# A nanobody's interface with a YCII-related domain

The nanobody covers a surface where helices lie beside β-strands and short loops on its target, a YCII-related domain-containing protein from Actinomycetes. This surface mixes nonpolar side chains, acidic groups and exposed backbone. All structures and binding effects described here are computed estimates that have not been tested in the laboratory.

Target sequence: MSQYLILLYEDEGAYANAGQDVMNEVLQAHTTFGEKNASAVQGGNGLEPTGSATSIRSDGAGGFTVTDGPFAETKEALGGYYLVDAADLDEAIAIAKQVPARFGGVEVRPIMVFS

Starting nanobody: EVQLVESGGGLVQPGGSLRLSCAASGFSISASSMSWVRQAPGKGLEWVATIKDDSSKTDYVDSVKGRFTISRDNAKKSLYLQMNSLRAEDTAVYYCAAFTNHALMIRYRGQGTLVTVSS

This is the structural model for those sequences.
Amino acid sequence: MSQYLILLYEDEGAYANAGQDVMNEVLQAHTTFGEKNASAVQGGNGLEPTGSATSIRSDGAGGFTVTDGPFAETKEALGGYYLVDAADLDEAIAIAKQVPARFGGVEVRPIMVFS
Amino acid sequence: EVQLVESGGGLVQPGGSLRLSCAASGFSISASSMSWVRQAPGKGLEWVATIKDDSSKTDYVDSVKGRFTISRDNAKKSLYLQMNSLRAEDTAVYYCAAFTNHALMIRYRGQGTLVTVSS
């Protein structure tokens, strides 16, 4: 078994305007995903909106620049993640296709394995 | 281990009141928005209410506005739902949930507490 991150990127503005029926559908879809994949999903969380983020960059001289906001400003922003176990990348992708990402998409990133 | 335990459900007549509680353990709720969701018999999950980590903002589904009040006590790691003027359509299993983002990912929820509103 290998580990993969499934990173959710979604438009925060679209969520704010989506309405309660859409919110209920998304809530149910994440719940269904978690139940169907309970053995593979080892963790996951939603993140607070990008307005709560803090970004820290090295200045190249032993100091840091600390700024409010996300590291990169994007229309679709990182909003959550799942940590999954899968036999291979093909299985990880099959799991990731089940993740609801109505206002964006997901990225599957293999986690480095060291032996 | 993270646990959320709901309580306070029961059988109540229309127009009655109930107060639901949710106790958290293995998990600090003080940094998270918390929500109540419910599932009526034969239906999908419905979001009911959310309260911000510092209680500065509350939101409710339209069908419960003016009747339900969400509150929290971070020192006691507890979330509450005061339900007044209950109606038959409020019959559901009520879950306490920690999902603190716009993606509506339920990371943790309890086993639920059943509310039955019946004449």

Residues are numbered sequentially along each chain, without an antibody numbering scheme. At the start, the binder's framework lies along the target helix spanning Q20 to T31, while CDR3 touches both that helix and the strands. Each round mutates the template, meaning the best design so far.

## CDR3 between helix and strands

What does N101M/R107S, a pair of CDR3 mutations, do to the starting design?

Predicted binding is stronger, and both mutations enter the template. N101 has no stable partner, whereas methionine lays its nonpolar chain against target M23. R107 touches target G44 and hydrogen-bonds to its backbone; the shorter serine bonds instead to target N45 and the backbone of G46. Elsewhere, binder S33 and T100 gain target E48 and binder A103 meets target G79, although framework V37 leaves target L27. Either mutation could account for the gain.

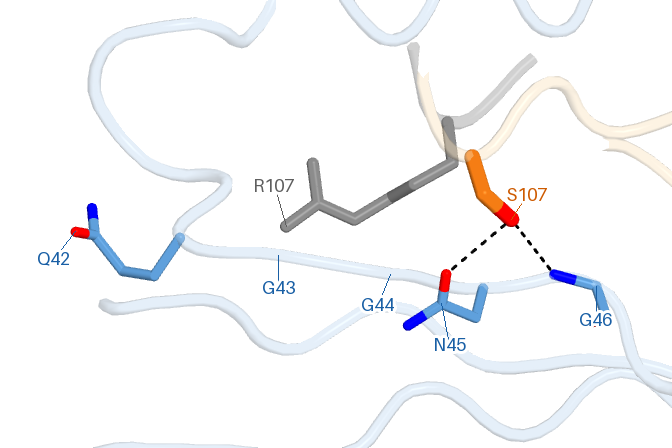
R107S beside target G44, N45 and G46, with the old side chain gray, the new one orange and target residues blue. Dashes in these pictures mark polar contacts in a single prediction; the text counts only contacts that most of the models share.

How does I106V/Y108F, also in CDR3, compare with this template?

It is inferior by the score and is set aside. Valine keeps isoleucine's contact with target L27 but offers one carbon less. Y108 only grazes target N45, and phenylalanine, lacking the hydroxyl, has no lasting contact. Framework V37 and L45 gain contact with target L27, so the contacts give no clear reason for the decline.

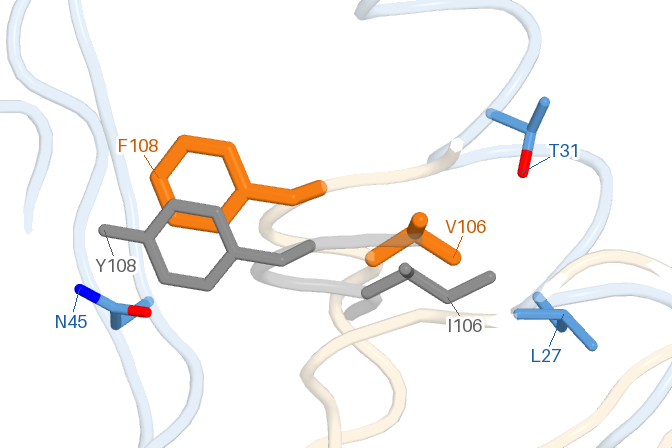
I106V/Y108F with target L27, T31 and N45.

What follows from D53T/M105Q, which alters CDR2 and CDR3 together?

The pair strengthens predicted binding and is carried forward. M105 rests against target H30, G44, N45, G46, G80 and Y82. Glutamine gives up G44 and G80, but its amide hydrogen-bonds to the backbone of target Y81. Binder T100 also loses target E48. Position 53 sheds a negative charge and has no steady contact either way. The new bond may help, as may reduced repulsion from an acidic target, and the two cannot be separated here.

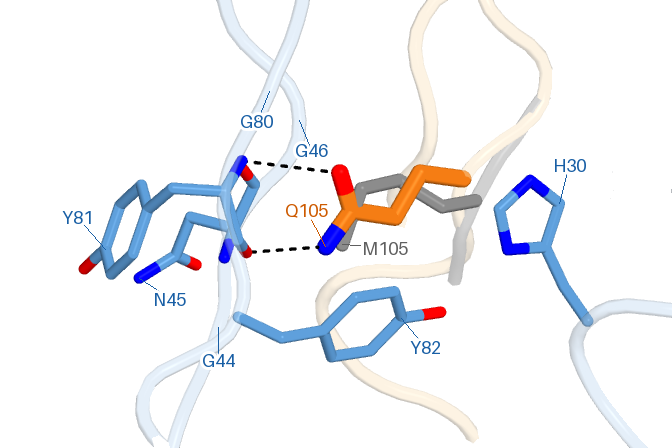
M105Q among target H30, N45, G46, Y81 and Y82.

How does the template respond to F99I/A103V, shrinking one nonpolar CDR3 side chain and enlarging another?

This variant is superior by the score and becomes the template. Isoleucine touches target L27, as phenylalanine does. Alanine reaches only target G79, while valine adds target E10 and a bond from its own backbone to target H30. Meanwhile, binder T100 loses target L47, binder Q105 loses target G46, and binder S107 loses its bond to target N45. Better filling at 103 is a plausible explanation, though F99I may contribute.

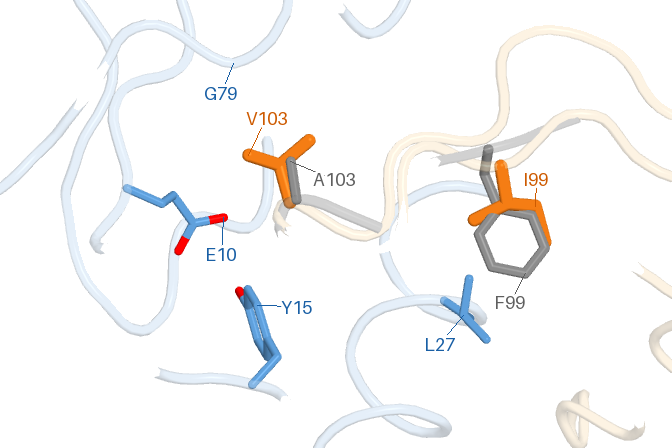
F99I/A103V with target E10, Y15, L27 and G79.

What is the effect of T100A/V103P within the same loop?

Predicted binding is far weaker, so the template stands. There, T100 lies against target G46, and V103 engages target E10, G79 and H30. The variant has no reliable placement, leaving its contacts unknown. Alanine removes a hydroxyl and proline restricts the backbone, either of which might disturb the loop's fit.

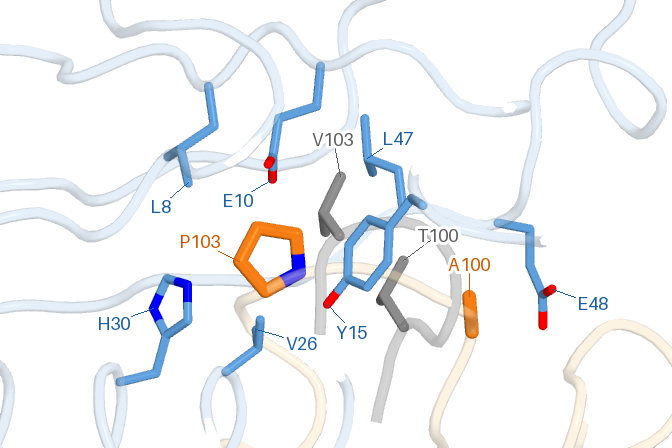
T100A/V103P with target L8, E10, H30, L47 and E48.

How do the long polar side chains of T100Q/H102R fare in CDR3?

By the score they are far inferior, and neither is kept. Template T100 sits against target G46, and H102 against target E12, E48 and P49. Arginine might seem suited to those glutamates, yet no dependable complex emerges. One or both longer chains may be hard to accommodate, whatever the charge attraction.

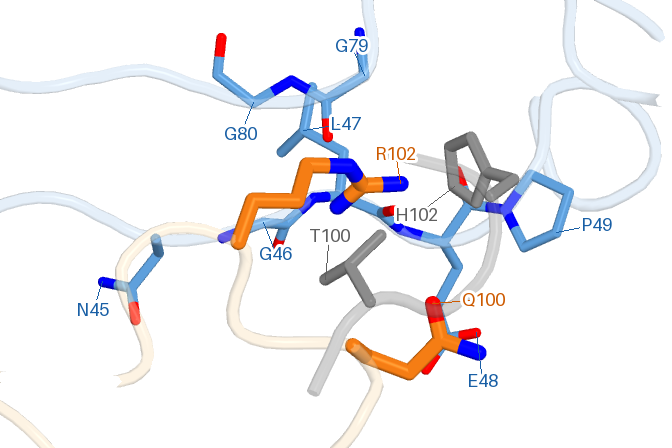
T100Q/H102R overlaid on the template's pose, near target G46, L47, E48 and P49.

What happens with I99T/V103I, which keeps both side chains β-branched?

Predicted binding weakens sharply, and the pair is dropped. The binder's position is too uncertain to assign new contacts. Threonine brings a hydroxyl to where I99 meets the nonpolar target L27, while isoleucine adds bulk where V103 meets target E10 and G79. A polarity mismatch, crowding or both could be responsible.

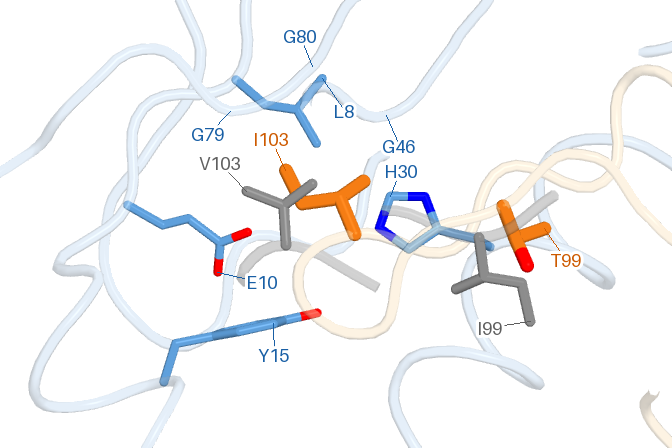
I99T/V103I with target L8, E10, Y15, H30 and G79.

Where does S33K/L104W, spanning CDR1 and CDR3, rank?

It is far inferior to the template by the score and goes no further. In this template S33 only brushes target E48, while L104 nestles among target Y15, M23, V26 and L27. The variant cannot be placed with confidence. Tryptophan may be too large for that hydrophobic patch, although lysine could also be at fault.

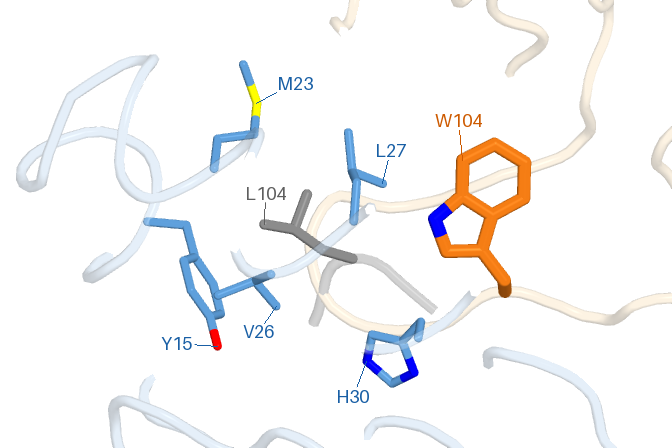
L104W overlaid on the template's pose, among target Y15, M23, V26 and L27.

## The strand at target G44 to G46 and its neighbors

What does V103P/S107T do to the fit of CDR3?

It makes predicted binding much weaker, leaving the template unchanged. Proline retains target G79 but loses valine's contact with target E10 and its backbone bond to target H30. Threonine stays against target N45 and bonds to it, while exchanging serine's bond to the target G46 backbone for one to G44. New contacts from framework V37 and L45 to target L27, and from binder Q105 to target G46, do not compensate. The losses at 103 are a likely cause, but proline is not tested alone.

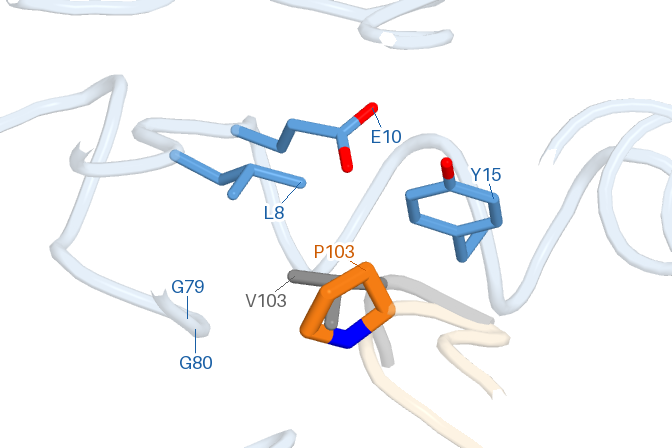
V103P beside target L8, E10, Y15 and G79.

What comes of Q105M, which returns this CDR3 position to its starting residue?

Predicted binding is stronger, and methionine rejoins the template. It forgoes the bond to the target Y81 backbone, keeps target H30 and Y82, and adds G44 and N45. Binder H102 also leaves target P49 and bonds to the backbones of target E10 and A77. A flexible nonpolar chain appears to suit this site better than an amide. The earlier gain from D53T/M105Q may therefore come from D53T, or the preference at 105 may depend on the intervening mutations.

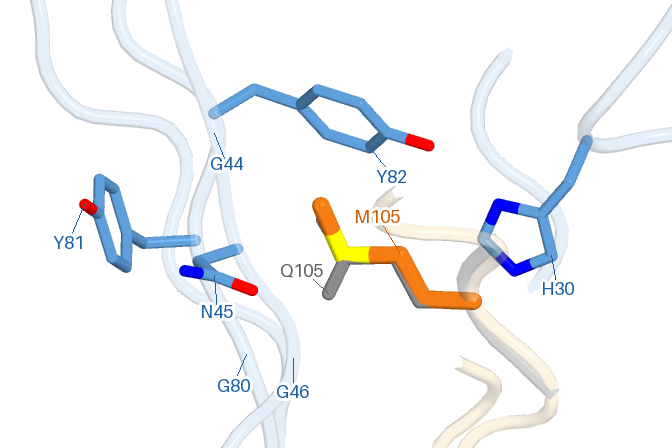
Q105M among target H30, G44, N45, Y81 and Y82.

## The acidic region at target E10, E12 and E48

How does S32K/V103Y, adding a charge to CDR1 and a ring to CDR3, perform?

The variant is far inferior by the score and is discarded. S32 lightly touches target E48, and lysine finds no stable partner. V103 now contacts target L8, E10 and G79 and bonds to H30; tyrosine gains a hydrogen bond to target E12 but loses L8 and H30. Binder S33 also loses its bonds to target E48, and binder H102 its bond to target E10. The large ring may displace the loop, though lysine's share is unknown.

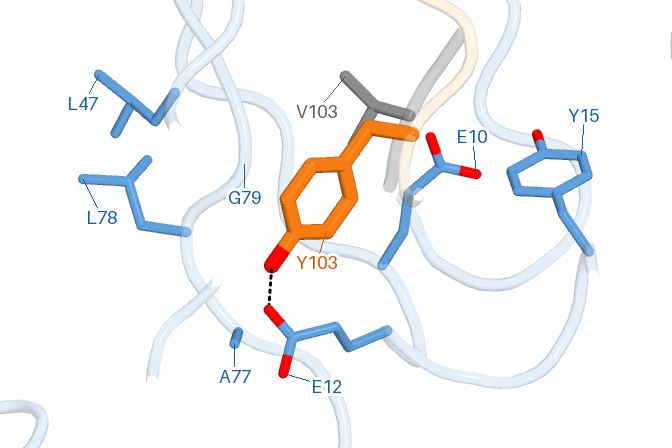
V103Y with target E10, E12, Y15 and G79.

What does the single CDR1 mutation S33W do?

Predicted binding becomes far weaker, so serine stays. In the current template, S33 hydrogen-bonds to target E48 through both its backbone and its hydroxyl. With tryptophan, no trustworthy arrangement of the complex is found. The bulky ring removes the hydroxyl and probably prevents a close approach to the glutamate.

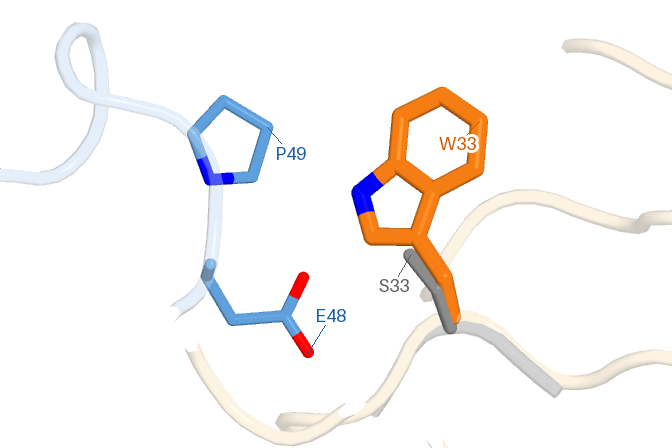
S33W overlaid on the template's pose, beside target E48 and P49.

And how does S33W/H102F, with an added CDR3 mutation, compare with the template?

It too is far inferior by the score and is not adopted. The mutations remove the side chains that bond to target E48 and to the backbones of target E10 and A77, and the binding geometry is again unresolved. Since S33W alone causes a large decline, this round says little about phenylalanine.

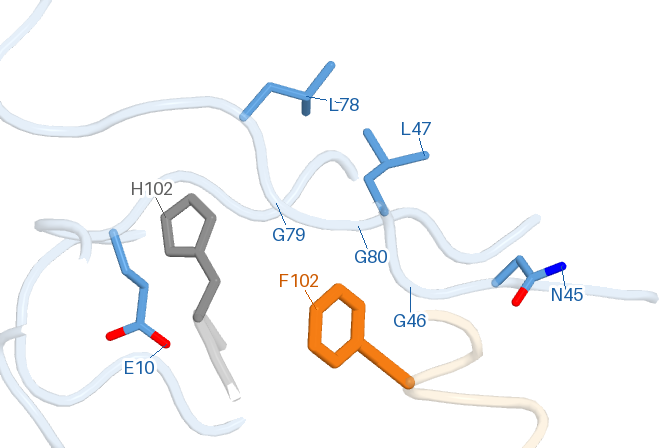
H102F overlaid on the template's pose, near target E10, L47, L78 and G79.

What does H102F do by itself?

Predicted binding is weaker, and the template retains histidine. Phenylalanine preserves contact with target E10, E12, A77 and G79 and adds T50 and L78. However, it lacks the ring nitrogens that let histidine bond to the target backbone at E10 and A77. Those bonds seem to be worth more than the broader contact.

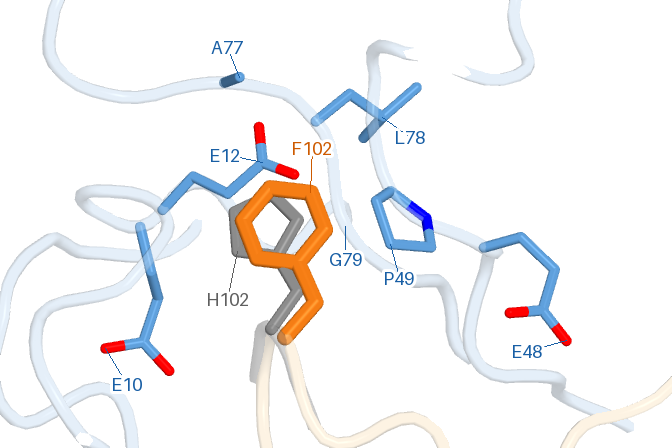
H102F among target E10, E12, A77, L78 and G79.

## The helical patch and adjoining strands

How does CDR3 respond to consecutive prolines, V103P/L104P?

Predicted binding is much weaker, and neither carries forward. P104 still touches leucine's partners, target Y15, M23, V26 and L27. P103 keeps target G79 and gains Y15, but loses L8, E10 and the bond to H30. Despite some new contacts elsewhere, bonds from binder S33 to target E48 and from binder T100 to target L47 disappear. This suggests that a stiffened loop seats differently.

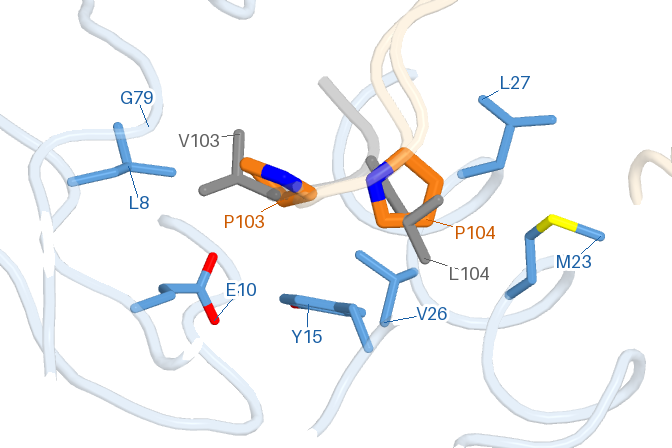
V103P/L104P with target Y15, M23, V26, L27 and G79.

What results from S32I/L104G, adding bulk in CDR1 and removing it in CDR3?

The pair is far inferior by the score, and the template holds. Isoleucine, like serine, only skims target E48. Glycine loses leucine's packing and scarcely reaches target M23, V26, L27 and H30. Binder H102 gains contacts, but binder S33 loses its bonds to target E48 and framework W47 leaves target M23. An emptied hydrophobic patch is the likeliest explanation, though L104G is not isolated.

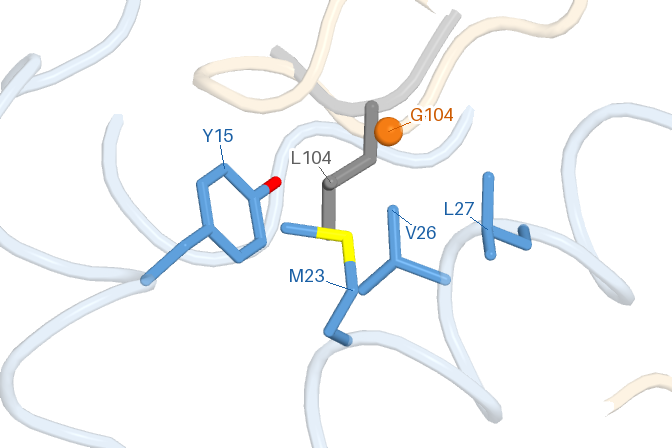
L104G facing target Y15, M23, V26 and L27.

How does T100H, in CDR3 beside the target strand, affect the design?

It greatly weakens predicted binding, so threonine remains. Both residues touch target G46, but histidine bonds to target N45 in place of the L47 backbone. Binder H102 picks up target E48 and P49 while losing E10, and binder S33 loses its side-chain bond to target E48. The larger residue seems to unsettle neighboring hydrogen bonds.

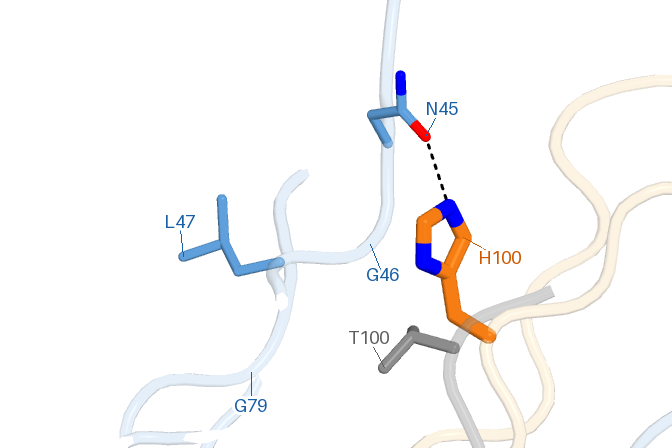
T100H beside target N45, G46 and L47.

What does the CDR3 pair M105T/Y108H bring?

Predicted binding is far weaker, and the pair is left out. Methionine spans target H30, G44, N45 and Y82, whereas threonine reaches only G44. Histidine loses tyrosine's faint contact with target N45, and binder H102 loses its bonds to target E10 and A77. Reduced reach at 105 plausibly explains much of this, although Y108H may contribute.

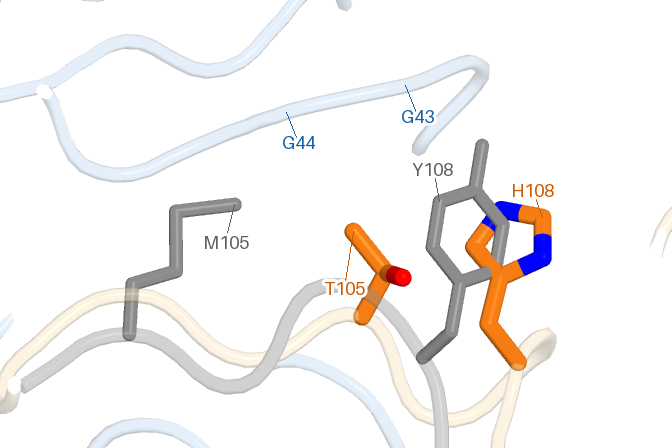
M105T/Y108H near target G43 and G44, with the template overlaid on the variant's pose.

## The whole interface

The best design in the series is the template left by Q105M. It differs from the start by D53T/F99I/N101M/A103V/R107S, its predicted binding is far stronger, and its interface is modeled with confidence.

Best design: EVQLVESGGGLVQPGGSLRLSCAASGFSISASSMSWVRQAPGKGLEWVATIKTDSSKTDYVDSVKGRFTISRDNAKKSLYLQMNSLRAEDTAVYYCAAITMHVLMISYRGQGTLVTVSS

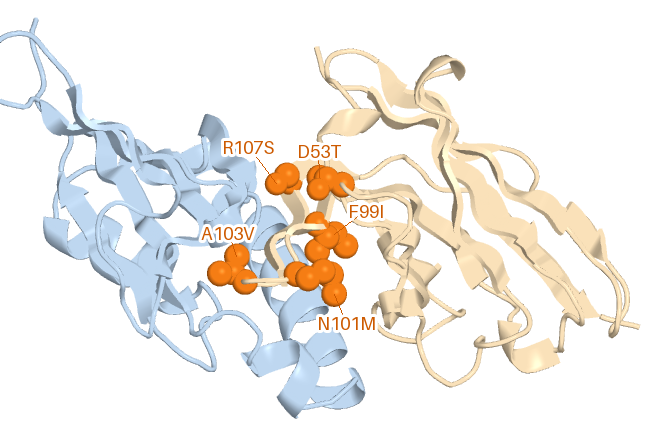
The final complex, with the target pale blue, the binder pale orange and side chains that differ from the start as orange spheres.

The predictions favor a CDR3 that presents nonpolar side chains to the target helix: I99 and I106 on target L27, M101 on target M23, and L104 among target Y15, M23, V26 and L27. Compact V103 fits against target L8, E10 and G79, while long, flexible M105 bridges target H30 and the strands. Framework L45, E46, W47 and V61 support the helical side.

Along the strands and loops, they favor hydrogen bonds from modestly sized side chains: binder S33 to target E48, binder T100 to the target L47 backbone, binder H102 to the target E10 and A77 backbones, and binder S107 to target N45 and G46.

Single mutations argue against tryptophan at binder position 33, histidine at 100, phenylalanine at 102 and glutamine at 105. Paired mutations suggest, less firmly, avoiding proline or larger residues at 103, glycine, proline or tryptophan at 104, a polar residue at 99, and shorter side chains at 105 and 106.